# Side-chain replacements in a nanobody designed against an Asp23/Gls24 family protein

The target was an Asp23/Gls24 family envelope stress response protein from a Dermatophilaceae bacterium.

Target sequence: MTRELPSAETVDVIRAAVLGVPGVAGLHAGAYGEAATHFPGRSVPGVQVRPEGASVHLVLAWGAPAEATASEVRAVVSRITDRPVDVVIEDVAGPAGPMMGEDSGP

Starting nanobody, numbered sequentially along the chain: QVQLQESGGGLVQPGGSLRLSCAASGSTFSIFIMGWYRQVPGKERELVATISSYGIKQFADSARGRFTISRGNAKNTVYLQMNNLKPEDTAVYYCWSLPNSPTGRLTWGQGTQVTVSS

Here is the predicted structure of the unmutated complex.
């Protein structure tokens, strides 16, 4: 039964909120793409919402405090959904040295 | 109890510009993240742009390079500057926000119509 699938709006808001936290370099779908939500024509890596809980799989920015970043992500996402939130740090981004251009977004 | 009021929509020719505003009121907490969705009739809503209280911005691929997003000095207002508008940008644009509060919930505005005539 698929009647409890999350709305696209909820998943999209979770993604935006997670990416809005300092220390998050990105979302990560897992080694095989298993940590994602799939909609017709698109997918949202690193966000899953199930009846028993939500999960966020992220890439930590270089030098960011892992526990503090995960804790803030968990707090923010728990305000969007009424279920337990699990945060998994899948990877750490390489050093964010001087980049050509000032594009710091995805 | 947060209330959102959108403004700035209207009719514009292709290639034109519009600036949407969204003002949040009724909250004693700062706003963590604000953003814009748009609704094209017959399609699901599309997230267009967001900005967090830390200044971190996200854009839909369809909006990247043409739209910019900013927060006002009071931090409870968000602006979406839409340049080089195309007929496919025609939609109702909804503001949304998440307050920086343990009990704060997502809030959506009533929407403002943007029409880009071909």
């Amino acid at each position: 039964m698929t009647r409890e699938l999350p709305s696209a709006e909820t998943v999209d808001v979770i993604r935006a909120a997670v990416l809005g936290v300092p220390g998050v370099a990105g979302l990560h779908a897992g080694a095989y793409g298993e940590a994602a939500t799939h909609f017709p024509g698109r997918s949202v890596p690193g966000v899953q919402v199930r009846p028993e809980g939500a999960s966020v799989h992220l890439v930590l920015a270089w030098g960011a405090p892992a526990e503090a970043t995960a804790s803030e992500v968990r707090a923010v996402v728990s305000r969007i959904t009424d279920r337990p939130v699990d945060v998994v740090i899948e990877d750490v981004a390489g050093p964010a040295g001087p980049m050509m251009g000032e594009d710091s977004g995805p | 109890q947060v209330q959102l009021q959108e403004s700035g929509g209207g009719l514009v020719q292709p290639g034109g510009s519009l600036r949407l505003s969204c003002a949040a009121s009724g909250s004693t907490f700062s706003i963590f993240i604000m953003g814009w969705y748009r609704q094209v009739p017959g399609k699901e809503r599309e997230l267009v742009a967001t900005i967090s209280s830390y200044g971190i911005k996200q854009f839909a691929d369809s909006a990247r390079g043409r739209f910019t997003i900013s927060r006002g000095n009071a931090k409870n207002t968000v602006y979406l500057q839409m340049n080089n508008l195309k007929p496919e940008d025609t939609a109702v644009y909804y503001c949304w926000s998440l307050p920086n509060s343990p009990t704060g919930r997502l809030t959506w505005g009533q929407g403002t119509q943007v029409t880009v005539s071909s």

All structures and effects described here came from computational prediction, not from measurement.

## Round 1: I33M

I33M outperformed the starting design in silico and became the template. In CDR1, isoleucine had rested against target A16, whereas methionine reached both A16 and A17. Its longer, flexible side chain probably covered these small helical residues better. Binder F32, Q58 and L98 also gained contacts with target G20, A16 and R79, respectively.

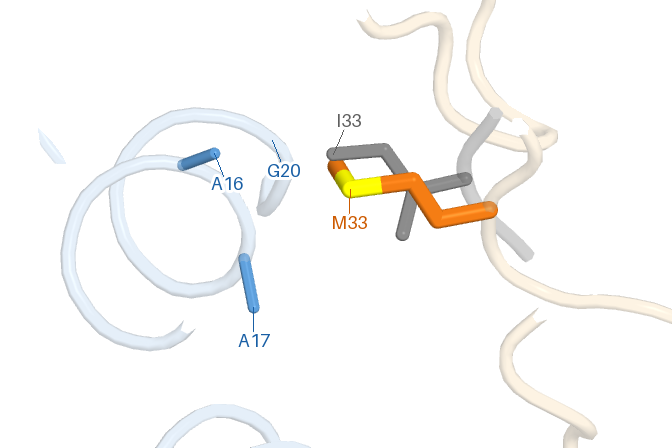
I33M is shown near target A16, A17 and G20, with the old side chain gray, the new one orange and target residues blue. In every panel, a dashed line is a polar contact in that particular model; a bond that most other predictions lack is treated as absent in the text.

## Round 2: T28I + N100R + P102S

With T28I + N100R + P102S, the modelled interface was about as good as before, and the template was kept. CDR1 position 28 made no lasting target contact in either form. In CDR3, R100 formed a salt bridge with target E72 in place of the backbone hydrogen bond from N100 to target R79. S102 bonded to R79 through its backbone, where proline had only grazed it. These exchanges brought no net gain.

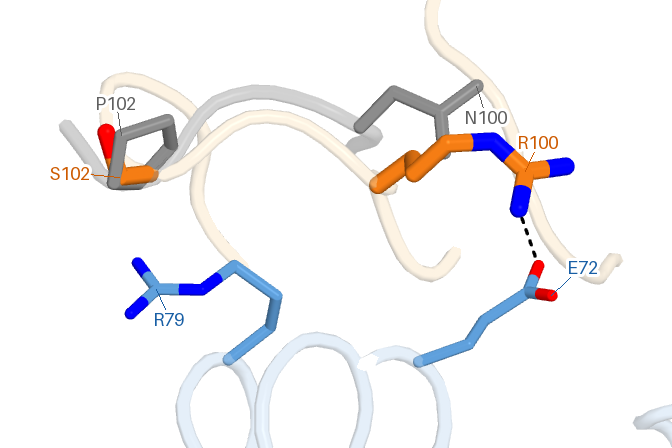
N100R and P102S are shown with target E72 and R79.

## Round 3: L98I + N100R + P102S

L98I + N100R + P102S was predicted to boost binding, and all three CDR3 replacements were carried forward. I98 kept leucine's contacts with target R79 and I80 and added V13, while R100 again paired with target E72. S102 only brushed R79. Binder P99 and R105 came against R79, and binder Q58 gained a hydrogen bond to the target A16 backbone but left L19. Binder T50 drew back from A16.

Comparison with round 2 suggested that branched isoleucine fitted this nonpolar patch better, although the two variants also differed at position 28.

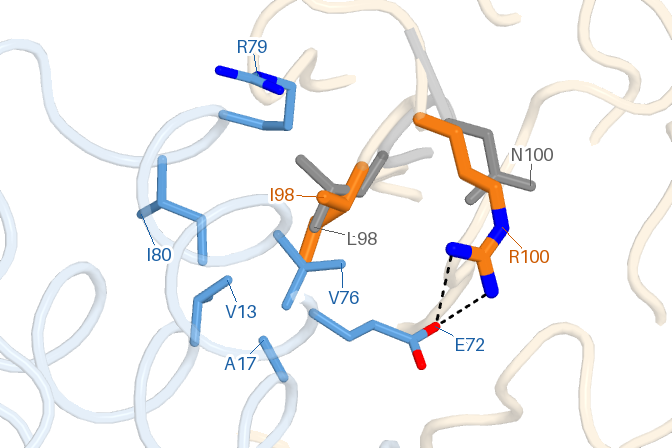
L98I and N100R are shown with target V13, E72, R79 and I80.

## Round 4: S53D + K57T + R105L

The modelled interface improved with S53D + K57T + R105L, and this variant became the template. CDR2 positions 53 and 57 had no persistent target contact before or after. In CDR3, R105 had formed a salt bridge with target D82 but lay close to the like charge of target R79. L105 nestled against both, and binder S102 gained a backbone hydrogen bond to R79. Relief of repulsion may have outweighed the lost salt bridge, but no replacement was tested alone.

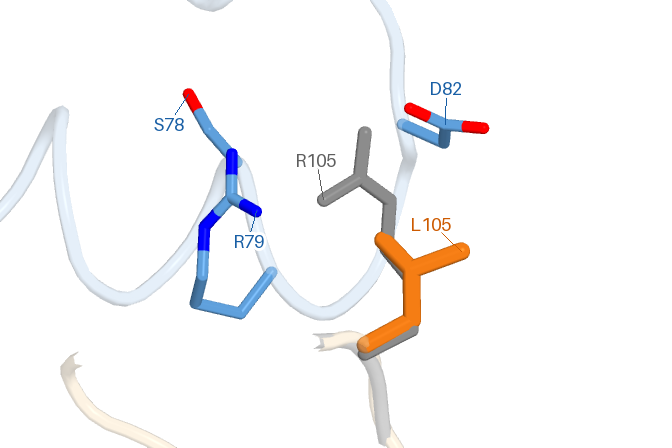
R105L is shown beside target S78, R79 and D82.

## Round 5: I98E + S101D + G104A

I98E + S101D + G104A underperformed the template by a wide margin in silico and was discarded. No reliable binding arrangement emerged. In the template's CDR3, I98 had lain against target V13, R79 and I80, S101 had skimmed R79, and the G104 backbone had hydrogen-bonded to it. Placing a charge in the largely nonpolar site of I98 was a plausible cause, as was restricting the flexible glycine.

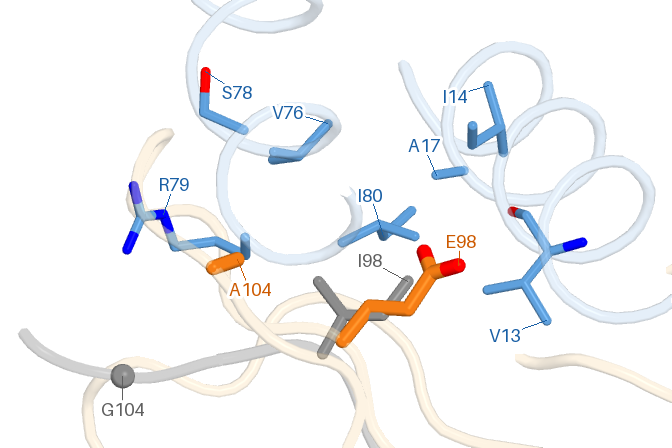
I98E and G104A are overlaid on the template's pose near target V13, R79 and I80.

## Round 6: S52N + Y54G + L105R

S52N + Y54G + L105R was predicted to diminish binding and was not retained. In CDR2, N52 preserved serine's hydrogen bond to the target G20 backbone but not its close packing. G54 lost tyrosine's contacts with target P22 and E72, and binder I56 detached from G20 and P22. In CDR3, the restored R105 met target R79 without its earlier salt bridge to D82, and binder S102 lost its bond to R79.

Framework Y37 gained a hydrogen bond to the target E9 backbone, but this apparently did not offset a looser CDR2 and the return of a like charge beside R79.

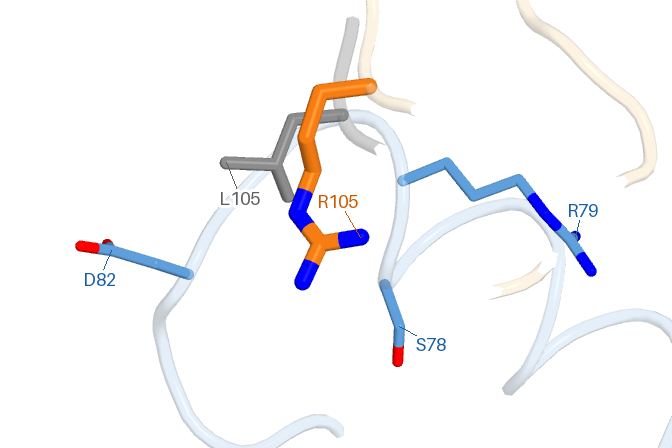
L105R is shown next to target S78, R79 and D82.

## Round 7: F32Y + M33I + R100N

The modelled interface deteriorated sharply with F32Y + M33I + R100N, leaving the template unchanged. The nanobody could not be placed with confidence. Two replacements reverted the residues that had reached target A17 and E72. The third added a hydroxyl to the CDR1 ring that had sat among target A17, G20, V21 and V76. Because I33 and N100 had been compatible with the starting complex, a poorly accommodated hydroxyl was a reasonable but unproven explanation.

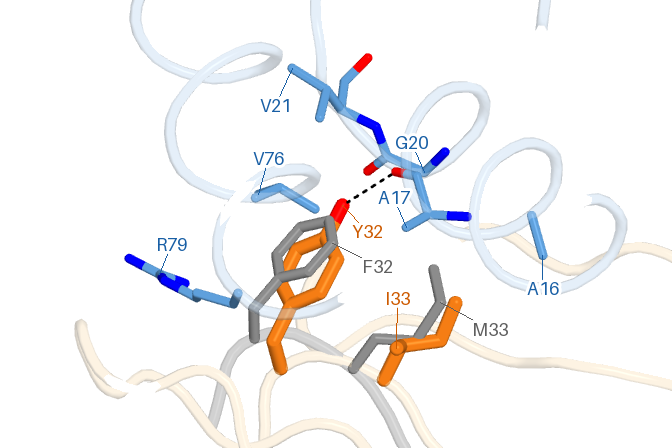
F32Y and M33I are shown with target A16, A17, G20, V21 and V76.

## Round 8: F32Q

F32Q underperformed in silico and was dropped. Glutamine hydrogen-bonded to target E72 and R79 and still touched V76, but gave up phenylalanine's contacts with A17, G20 and V21. Binder S52 lost its hold on target G20, binder I98 shifted from V13 toward V76, and the binder S101 backbone bonded to R79. This single replacement suggested that nonpolar filling between the target's helices was worth more than added polar bonds.

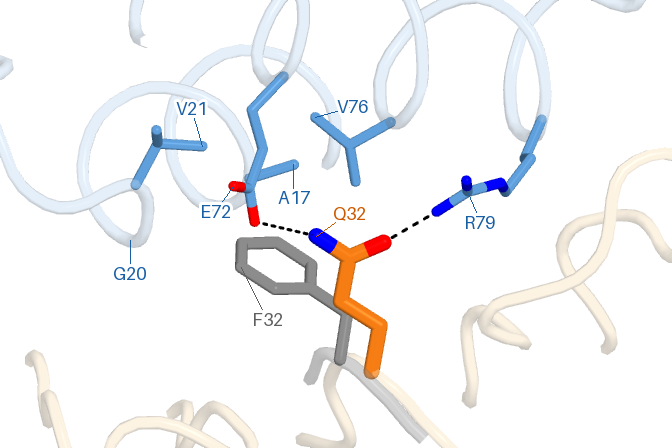
F32Q is shown among target A17, G20, V21, E72, V76 and R79.

## Round 9: Y54G + Q58K + L106F

Y54G + Q58K + L106F was predicted to diminish binding greatly and was rejected. The nanobody adopted a different pose, in which G54 made no stable contact. In CDR2, Q58 had engaged target A16 and L19, whereas K58 lay by target W62, V92 and E102 and formed a salt bridge with D91. In CDR3, L106 had touched target V13 and I80 and shared a backbone hydrogen bond with R79, whereas F106 met A66, E67 and I89. The relocation suggested that the original site suited this combination poorly.

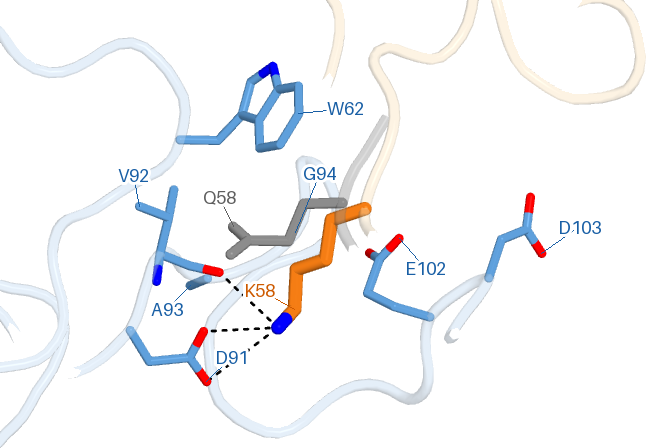
Q58K is shown near target W62, D91, V92 and E102, with the template overlaid on the new pose.

## Round 10: P99L + G104D + L105S

With P99L + G104D + L105S in CDR3, the modelled interface deteriorated, so the template stood. L99 scarcely reached target R79, against which proline had rested, and D104 lost glycine's backbone bond to it. S105 hydrogen-bonded to R79, as did the binder R100 backbone, but leucine's contact with target D82 disappeared. Binder L106, Y37 and W108 also lost interactions with target R79, D12 and E9, respectively. Replacing proline and glycine may have reshaped the loop and unsettled the neighboring framework.

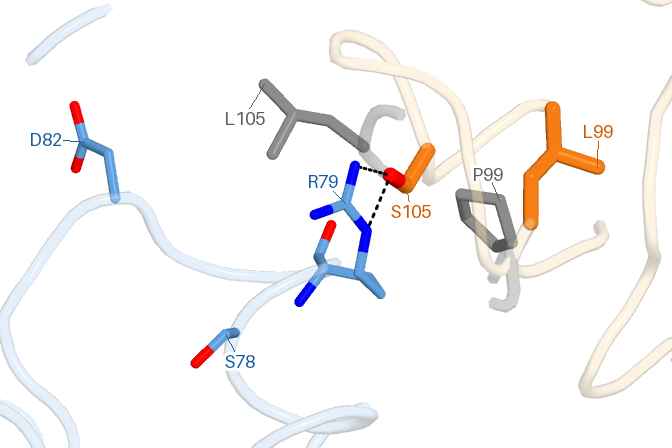
L105S and P99L are shown around target S78, R79 and D82.

## Round 11: S52D + I98T + L106V

S52D + I98T + L106V fell far short of the template in silico and was set aside. No dependable complex was predicted. Shortening I98 and L106 probably reduced coverage of target V13 and I80, which both had touched. Aspartate at position 52 would also have put a charge against the target G20 backbone, where serine had fitted closely.

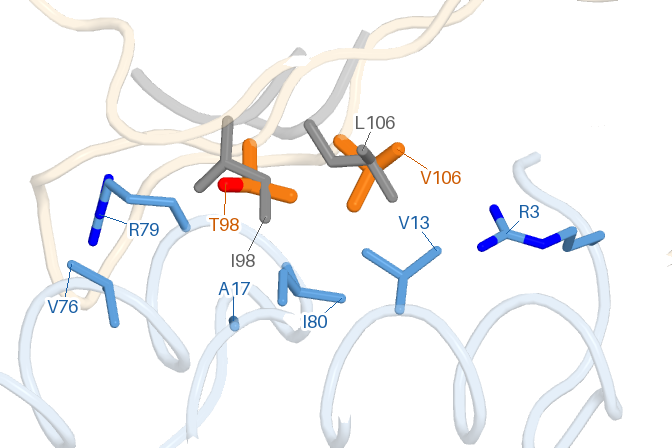
L106V and I98T are overlaid on the template's pose near target V13, R79 and I80.

## Round 12: T50D + I98P + S101A

A large loss of binding was predicted for T50D + I98P + S101A, which was not adopted. The pose changed. In CDR2, T50 had been marginally in contact with target A16, whereas D50 formed a salt bridge with target R15. P98 sat on target A16 and A17 instead of V13, R79 and I80. A101 met target A75 and V76 and bonded to R79 through its backbone. Proline may have distorted CDR3, although its effect could not be separated from the others.

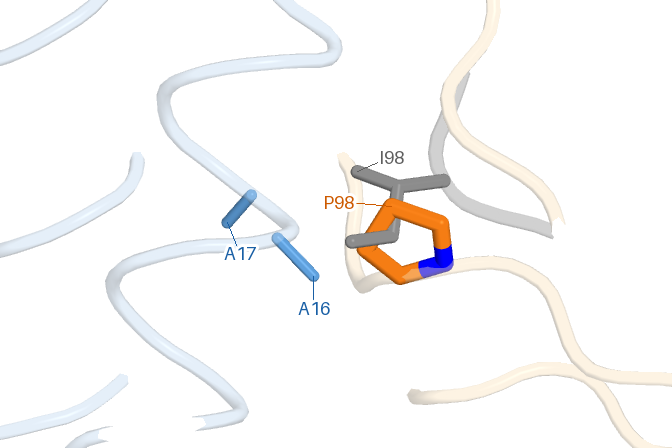
I98P is shown near target A16 and A17, with the template overlaid on the new pose.

## Round 13: T50N + T103R + L106Q

The modelled interface deteriorated severely with T50N + T103R + L106Q, and the template was retained. The variant's position on the target was uncertain. Both threonines had been peripheral, T50 near target A16 and CDR3 T103 near target R79. Arginine might have repelled R79, while glutamine made the side chain facing target V13 and I80 polar.

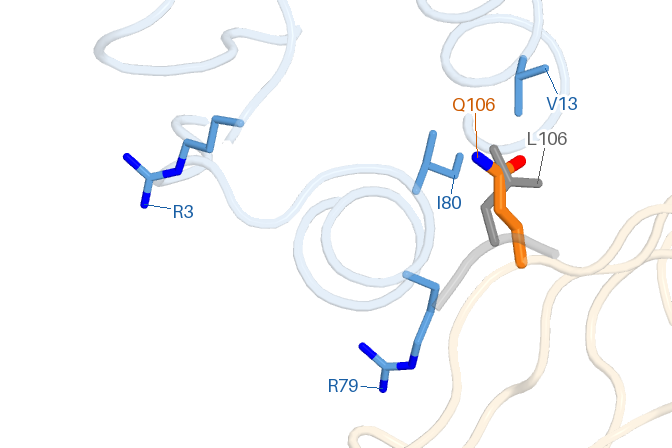
L106Q is shown with target V13, R79 and I80.

## Round 14: Y54A

Y54A performed on a par with the template in silico and was not carried forward. Alanine kept the contact with target P22 but lost tyrosine's packing and hydrogen bond with target E72. The ring therefore appeared dispensable, and its removal alone was unlikely to explain rounds 6 and 9. Glycine's flexibility or the accompanying replacements were likelier causes there.

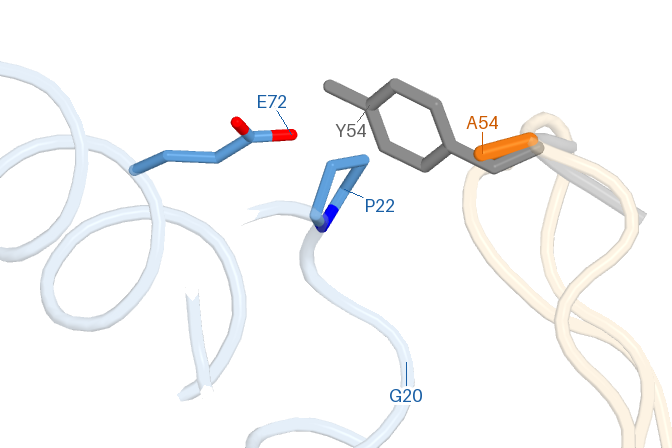
Y54A is shown beside target G20, P22 and E72.

## Round 15: F32T + S101G + S102D

F32T + S101G + S102D underperformed heavily in silico and was discarded. The prediction gave no trustworthy docking arrangement. Small, polar threonine probably could not fill the space that F32 had occupied among target A17, G20, V21 and V76, consistent with round 8. The CDR3 replacements might also have disturbed the S102 backbone bond to target R79.

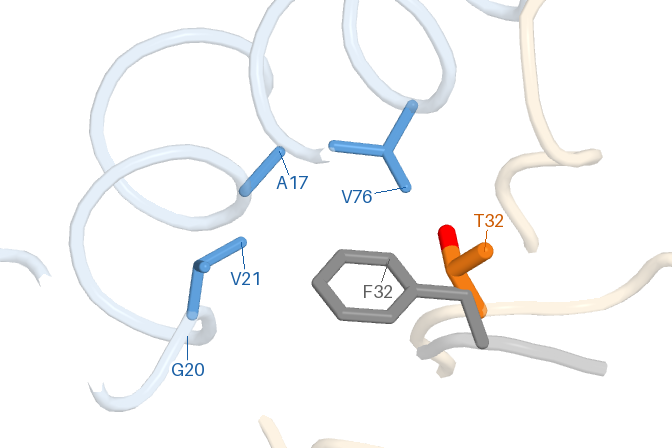
F32T is overlaid on the template's pose among target A17, G20, V21 and V76.

## Round 16: S52E + Q58I + T103W

S52E + Q58I + T103W was predicted to diminish binding markedly and was not kept. No well-defined complex was obtained. Glutamate was probably too long or too charged for the serine's place against target G20, and isoleucine could not make glutamine's side-chain hydrogen bond to the target A16 backbone. Tryptophan added bulk near target R79, which T103 had only skirted. The individual contributions remained unresolved.

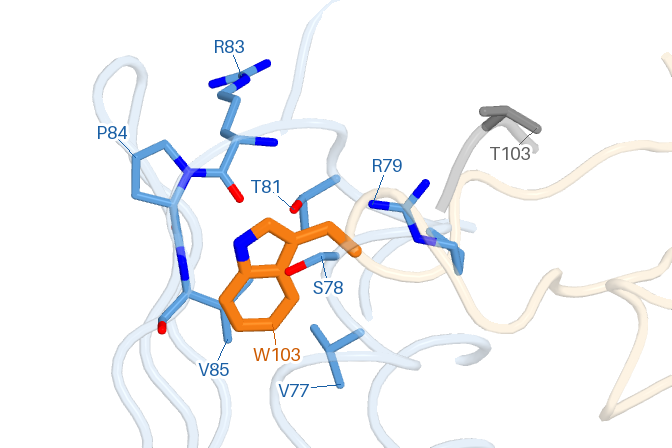
T103W is overlaid on the template's pose near target S78, R79 and T81.

## Final design

The best design was the template from round 4, carrying I33M + S53D + K57T + L98I + N100R + P102S + R105L. It far outperformed the starting nanobody in silico, and its interface was predicted with confidence.

Final sequence: QVQLQESGGGLVQPGGSLRLSCAASGSTFSIFMMGWYRQVPGKERELVATISDYGITQFADSARGRFTISRGNAKNTVYLQMNNLKPEDTAVYYCWSIPRSSTGLLTWGQGTQVTVSS

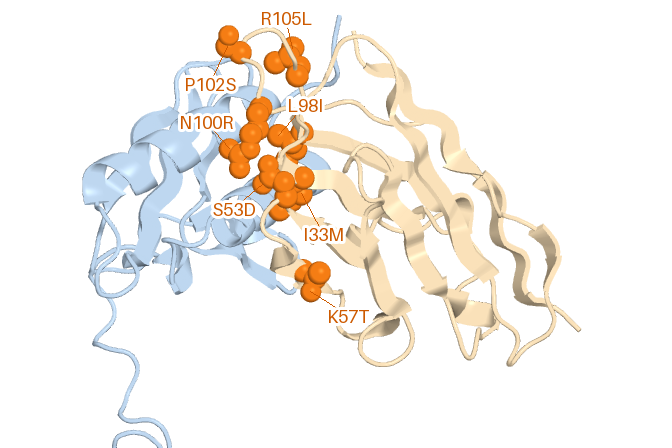
The final complex is shown with the target pale blue, the binder pale orange and the side chains that differ from the start as orange spheres.

## What the predictions favored

The predictions favored nonpolar coverage of the target's helices: binder F32 against A17, G20, V21 and V76, M33 over A16 and A17, and I98 and L106 on V13 and I80. Positions 32 and 33 had direct support from single replacements, whereas the preferences elsewhere rested largely on combinations.

Around this core, the favored design had small, neutral S52 and hydrogen-bonding Q58 against the target backbone, and R100 paired with target E72. Its CDR3 held target R79 through backbone hydrogen bonds, with uncharged L105 alongside. Framework Y37, R45 and W108 engaged target E9, with Y37 also bonding to D12, though none was varied. Position 54 tolerated alanine.

The results argued against polar replacements at binder 32, 98 or 106, acidic residues at 52, positive charge beside target R79, and changes to CDR3 P99 and G104. New hydrogen bonds or salt bridges did not rescue variants that had lost their nonpolar fit.